Researcher: The site on RelE/StbE, an mRNA interferase from Streptomyces, mixes nonpolar side chains with charged ones. How does a minibinder cover such a surface, when burying charge is costly?

The target sequence is MFRIAYTDEALAERRTIPAERRKPFEEGMREIGRFPYDSGSSAVKGNRDRREATVSGLAVIRYEVSPSVLIVTVLRLVPLP

The starting binder is STPRERRSAFLTRAEERVRQYARRGDPEAARVLLHQLQQVAVNPPDRHGTLRELERIVERAEARYEAAQRQ

Here is the predicted structure of the unmutated complex.
């Protein structure tokens, strides 16, 4: 299972998620950590380790996978309406 | 409201938010959201013109951002 890290920017964006939606979001992020290359995610500009996915219908994340150290780093988190 | 009405309202709000990100000088967030709208499996045909316009808007915002970074 990959550890989930957030950049300062993504962390600030994460704080905008309403409190009542945080558990579903965290559950979805655990699934990203379990399966960071899952077919529900897509590679950015052909770089398999820079990916985008929609998390629990709540936000789109852009993240980087570092398989040598088992870290997923969330670069941006864009809330859905 | 009906499921169709809820989906249409969601798409309208998301499209507006892409414009807002582009105008606010955050083309990366605009691109991330636009990319999701373009990949939605049920993308109503009546939205294709809007999505093409949004692509142009985001491209211009990206070009402005890149130009500003070179200064």
């Amino acid at each position: 299972m990959f550890r989930i890290a957030y950049t300062d920017e993504a962390l600030a964006e994460r704080r905008t998620i309403p409190a009542e939606r945080r558990k579903p979001f965290e559950e979805g992020m655990r699934e990203i950590g379990r399966f960071p290359y899952d077919s529900g995610s897509s590679a950015v500009k052909g770089n398999r380790d820079r990916r985008e996915a929609t998390v629990s219908g709540l936000a789109v994340i852009r993240y980087e996978v570092s398989p040598s150290v088992l870290i997923v780093t969330v670069l941006r988190l864009v809330p859905l309406p | 409201s009906t499921p169709r009405e809820r989906r249409s309202a969601f798409l309208t709000r998301a499209e507006e938010r892409v414009r807002q990100y582009a105008r606010r000088g955050d083309p990366e967030a605009a691109r991330v959201l636009l990319h999701q709208l373009q990949q939605v499996a049920v993308n109503p045909p009546d939205r294709h013109g809007t999505l093409r316009e949004l692509e142009r808007i985001v491209e211009r915002a990206e070009a402005r951002y890149e130009a500003a970074q070179r200064q």

Modeller: All structures and binding outcomes here are computed, not measured. The binder's second helix lies across the target's strands, where V60 and V78 sit among E52, R62 and R76. Its first helix meets the target's tail, P79 to P81.

Researcher: Consider V to R at position 32, in the binder's second helix, where valine rests against the target's V60, R62 and V78. Does it raise, lower or preserve binding?

Modeller: It sharply lowers predicted binding, and no reliable bound arrangement emerges. Arginine probably brings too much length and charge to a nonpolar patch bordered by target arginines. The starting design remains the current lead.

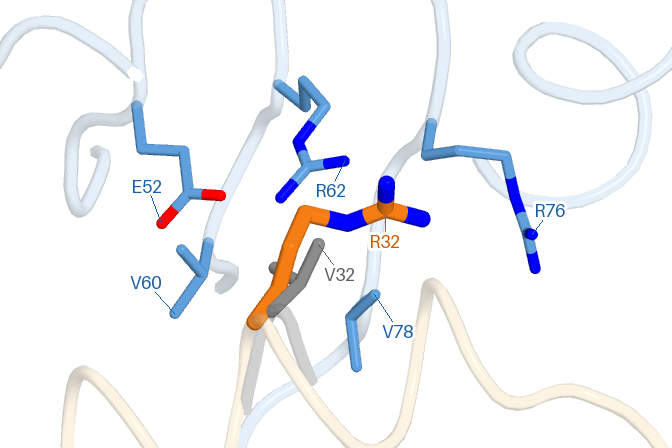
V to R at position 32 is overlaid on the earlier pose, with the old side chain gray, the new one orange, and target V60, R62 and V78 blue. Throughout, dashed lines are the polar contacts of just the one model drawn; the text counts only contacts that most of the models share.

Researcher: What consequence do E to W at position 28 and Q to M at position 36 have? In that same helix, E28 forms salt bridges with target R62 and R76, while Q36 hydrogen-bonds to T54 and touches V60.

Modeller: Predicted binding becomes much weaker, and the binder's placement is uncertain. A bulky ring may suit those arginines poorly, but the two changes cannot be separated.

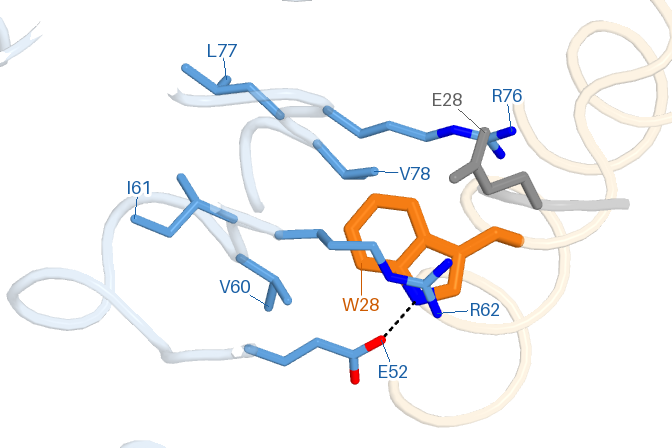
E to W at position 28 is shown with target R62, R76 and V78.

Researcher: Help me understand how D to W at position 26 with A to H at position 29 affects recognition. The binder's loop residue D26 pairs with target R76, close to the acidic E9 and E13, and A29 grazes R76 and V78.

Modeller: Recognition is predicted to suffer badly, with no dependable complex. Both replacements are larger, so crowding near the target's R76 is plausible.

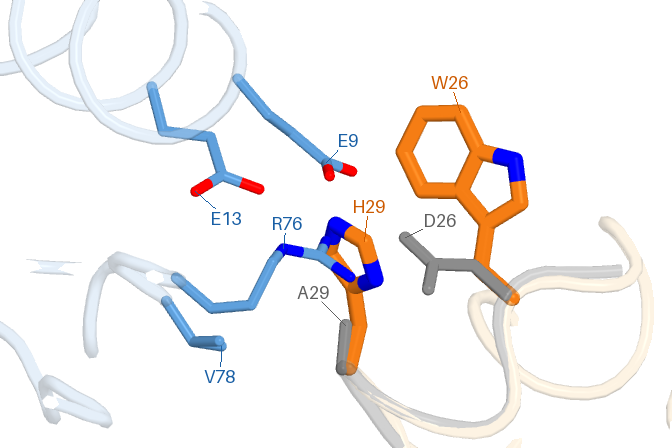
D to W at position 26 and A to H at position 29 are overlaid on the earlier pose beside target E9, E13, R76 and V78.

Researcher: Say what D to P at position 26 with E to K at position 28 does to the interaction. Both acids pair with target R76, and E28 also with R62.

Modeller: It greatly loosens the modelled interaction, leaving the geometry unresolved. Lysine may repel the arginines, and proline may distort the loop.

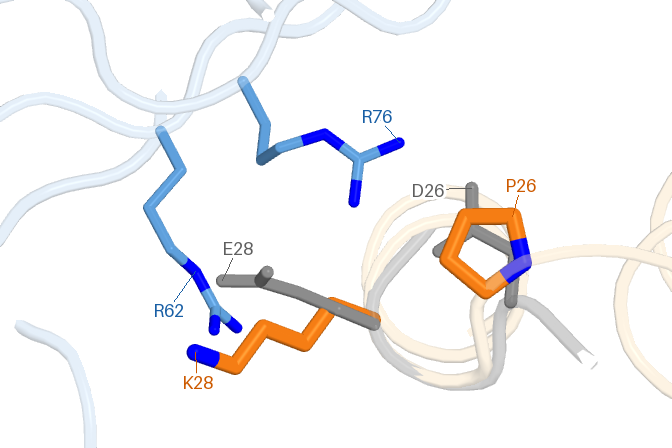
D to P at position 26 and E to K at position 28 are overlaid on the earlier pose near target R62 and R76.

Researcher: Does V to I at position 32, the valine against target V60, R62 and V78, leave binding intact?

Modeller: Yes, and predicted binding improves greatly. Isoleucine keeps those contacts and also reaches R76. Its extra carbon probably fills spare room without adding charge. This variant becomes the current lead.

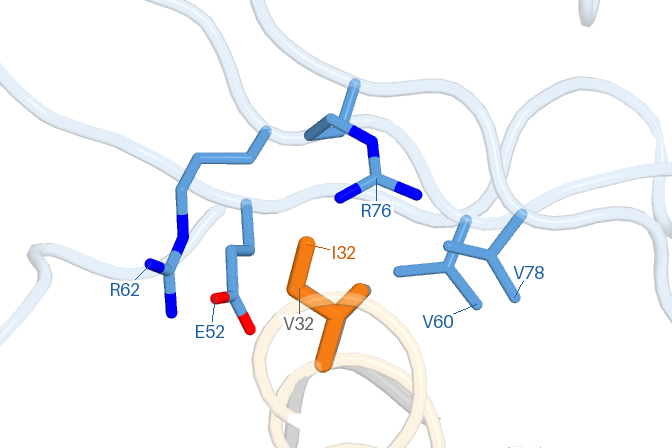
V to I at position 32 is shown with target V60, R62, R76 and V78.

Researcher: Consider E to Y at position 28 with A to T at position 29. The glutamate bridges to target R62 and R76, and the alanine brushes R76 and V78. Does binding rise, fall or hold?

Modeller: Computed binding falls far below the current lead's, with no convincing placement. An aromatic ring replacing the acid, or a branched residue in a tight helical position, could each be responsible.

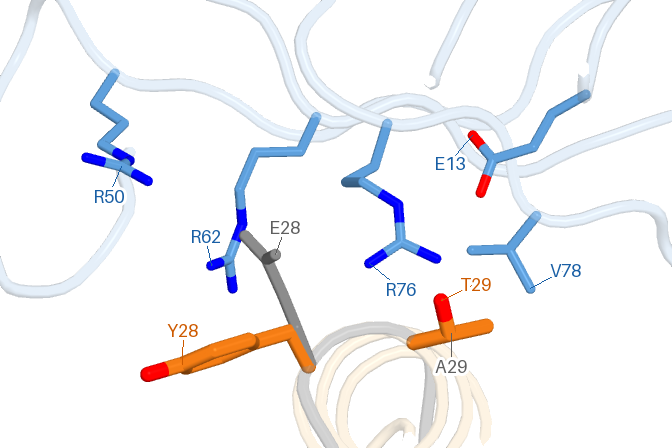
E to Y at position 28 and A to T at position 29 are overlaid on the earlier pose near target R62, R76 and V78.

Researcher: What follows from F to H at position 10, in the first helix, where phenylalanine lies against target L80 and P81?

Modeller: Predicted binding is about unchanged, so the current lead stays. Histidine only skims P81, and the binder's Q36 loses its hydrogen bond to T54, suggesting that these contacts contribute little.

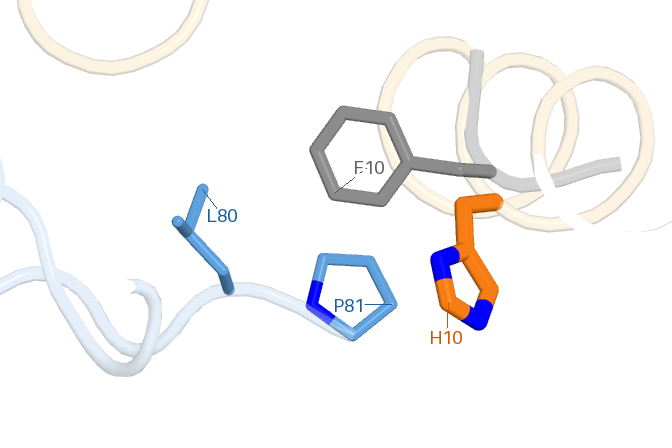
F to H at position 10 is shown with target L80 and P81.

Researcher: How do R to Q at position 17 and Q to R at position 39 affect recognition? R17, in the first helix, hydrogen-bonds to the target's P79 backbone and touches P81. Q39, in the second, hardly reaches target S42.

Modeller: Modelled recognition improves, and both changes join the current lead. Q17 keeps the P81 contact without the hydrogen bond, R39 forms a salt bridge with target E52, and the binder's H35 settles against E52 too. The new charge pair may explain the gain, though neither change is isolated.

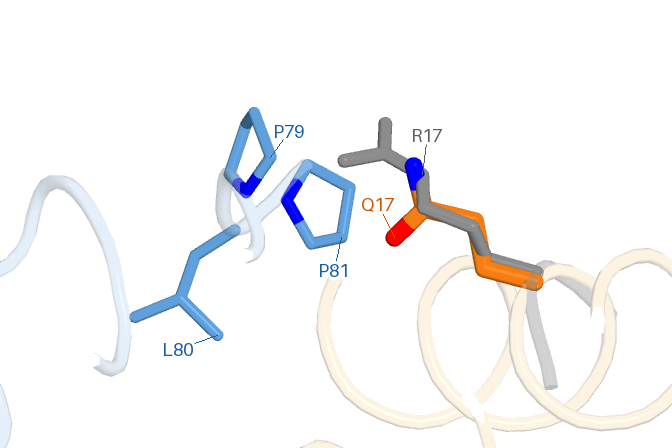
R to Q at position 17 is shown with target P79, L80 and P81.

Researcher: Say what L to V at position 33 with Q to N at position 36 does. In the second helix, L33 lightly touches target V78 and L80, while Q36 bonds to T54 and meets V60.

Modeller: It loosens the predicted interaction. V33 rests on V78, N36 keeps glutamine's contacts, and the binder's Q17 trades its P81 contact for a hydrogen bond to the P79 backbone. These contacts do not explain the loss.

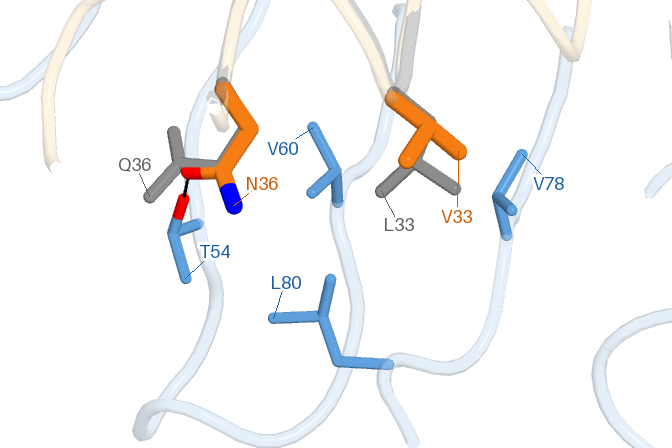
L to V at position 33 and Q to N at position 36 are shown with target T54, V60, V78 and L80.

Researcher: Does F to Y at position 10 with A to Q at position 29 leave binding intact? F10 lies on target L80 and P81, and A29 just reaches R76 and V78.

Modeller: No, expected binding is severely impaired, and the complex is poorly defined. Glutamine may crowd the target's strands, but tyrosine's added hydroxyl cannot be ruled out.

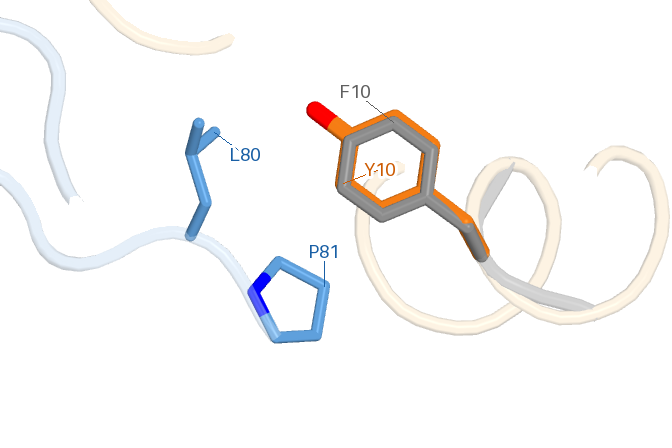
F to Y at position 10 is overlaid on the earlier pose beside target L80 and P81.

Researcher: Consider E to D at position 28 with I to D at position 32. In the current lead, E28 pairs with target R50, R62 and R76, and I32 covers V60, R62, R76 and V78. Is binding raised, lowered or preserved?

Modeller: It is predicted to drop steeply, with no trustworthy arrangement. Burying aspartate against the target's valines would strip water from a charge, a likely cost, although position 28 changes too.

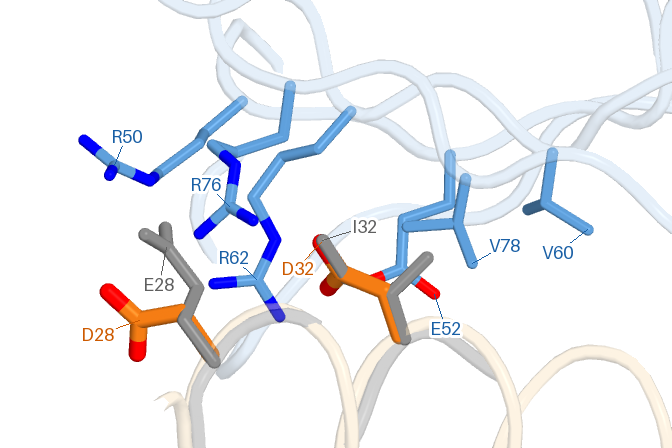
E to D at position 28 and I to D at position 32 are overlaid on the earlier pose near target R50, V60, R62, R76 and V78.

Researcher: What consequence does D to W at position 26 have alone, replacing the aspartate paired with target R76 near E9 and E13?

Modeller: Computed binding becomes much weaker, and the binder finds no clear seat. This change therefore does harm without histidine at position 29. Lost charge pairing, added bulk or an altered loop may outweigh any relief from the nearby acids.

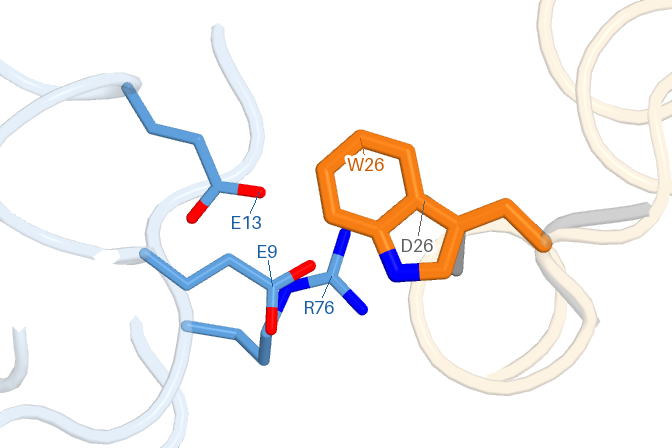
D to W at position 26 is overlaid on the earlier pose beside target E9, E13 and R76.

Researcher: Help me understand the effect on recognition of R to A at position 13, a first-helix residue touching target P81.

Modeller: Predicted recognition looks essentially the same, and the current lead is retained. Alanine still touches P81, so the long charged side chain seems dispensable.

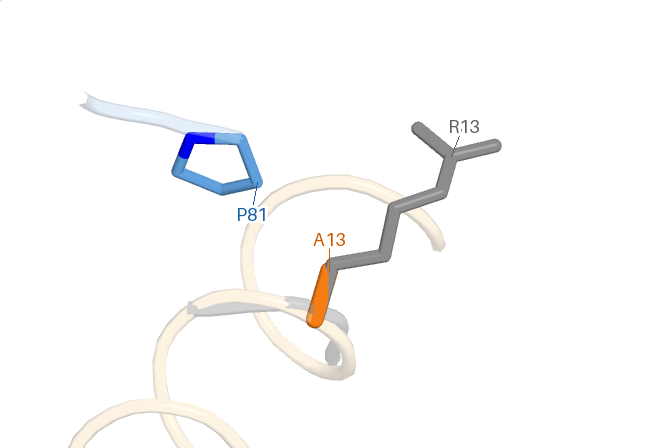
R to A at position 13 is shown with target P81.

Researcher: Say what E to D at position 28 does alone, given glutamate's salt bridges to target R50, R62 and R76.

Modeller: Nothing notable; the modelled interaction holds, and the current lead keeps glutamate. The shorter acid only grazes R62 and R76, so close salt bridges appear unnecessary here. That points to aspartate at position 32 as the main problem in the earlier pair.

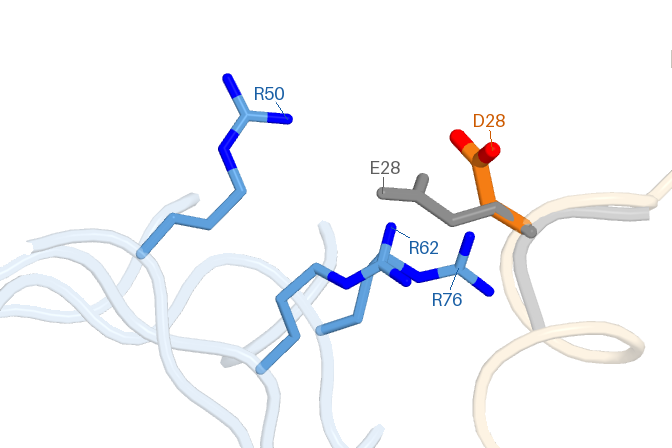
E to D at position 28 is shown with target R50, R62 and R76.

Researcher: Does R to A at position 13 with Q to Y at position 36 leave binding intact? R13 touches target P81, while Q36 bonds to T54 and contacts V60.

Modeller: Yes, and predicted binding improves, making this the current lead. A13 still meets P81, Y36 gives up the T54 bond and lies against V60 and L80, and the binder's Q17 gains a hydrogen bond to the P79 backbone. Since the alanine alone is neutral, tyrosine probably supplies the gain by covering more nonpolar surface.

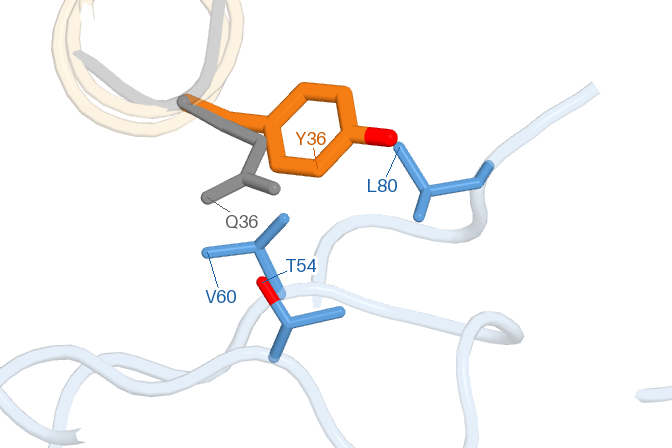
Q to Y at position 36 is shown with target T54, V60 and L80.

Researcher: Consider F to Q at position 10 with D to N at position 46. F10 contacts target L80 and P81, while D46, in the third helix, has no lasting target contact. Does binding rise, fall or hold?

Modeller: It is predicted to hold, and neither change is kept. Q10 only brushes P81, and N46 also lacks a steady partner. Again, the phenylalanine ring seems to add little.

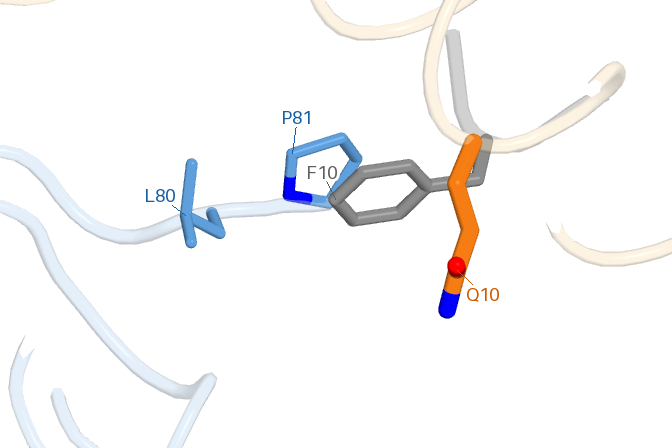
F to Q at position 10 is shown with target L80 and P81.

Researcher: Which design ranks highest overall?

Modeller: The one carrying A13, Q17, I32, Y36 and R39: STPRERRSAFLTAAEEQVRQYARRGDPEAARILLHYLQRVAVNPPDRHGTLRELERIVERAEARYEAAQRQ

Its predicted binding is far better than the starting design's, and its interface is modelled with confidence, although the R39 salt bridge is no longer among its contacts.

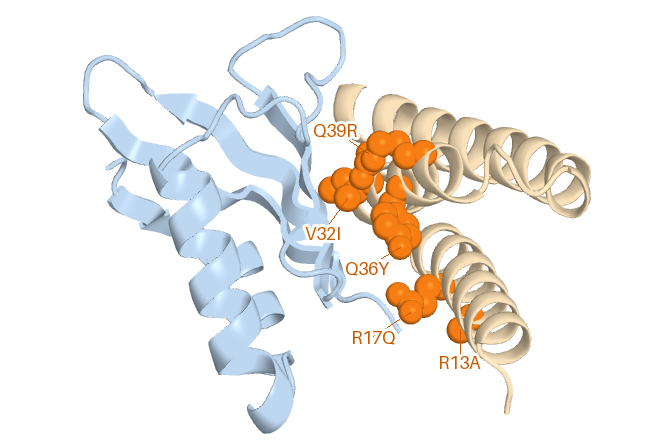
The whole final complex shows the target in pale blue and the binder in pale orange, with side chains that differ from the start as orange spheres.

Researcher: What does this target want from a binder?

Modeller: The predictions favor an interface carried by the binder's second helix and the loop before it. Position 32 suits a branched nonpolar residue over the target's V60 and V78, with isoleucine well ahead of valine. Position 36 suits tyrosine spanning V60 and L80. Facing the target's arginines, they favor aspartate at 26, either acid at 28 and, tentatively, alanine at 29. Glutamine at 17 and arginine at 39 help as a pair, while positions 10 and 13 tolerate smaller side chains.

They argue against charge of either sign at 32 and tryptophan at 26. Aromatic or positive residues at 28, larger ones at 29, proline at 26, and shortening 33 and 36 together also look unfavorable, though that evidence comes only from paired changes.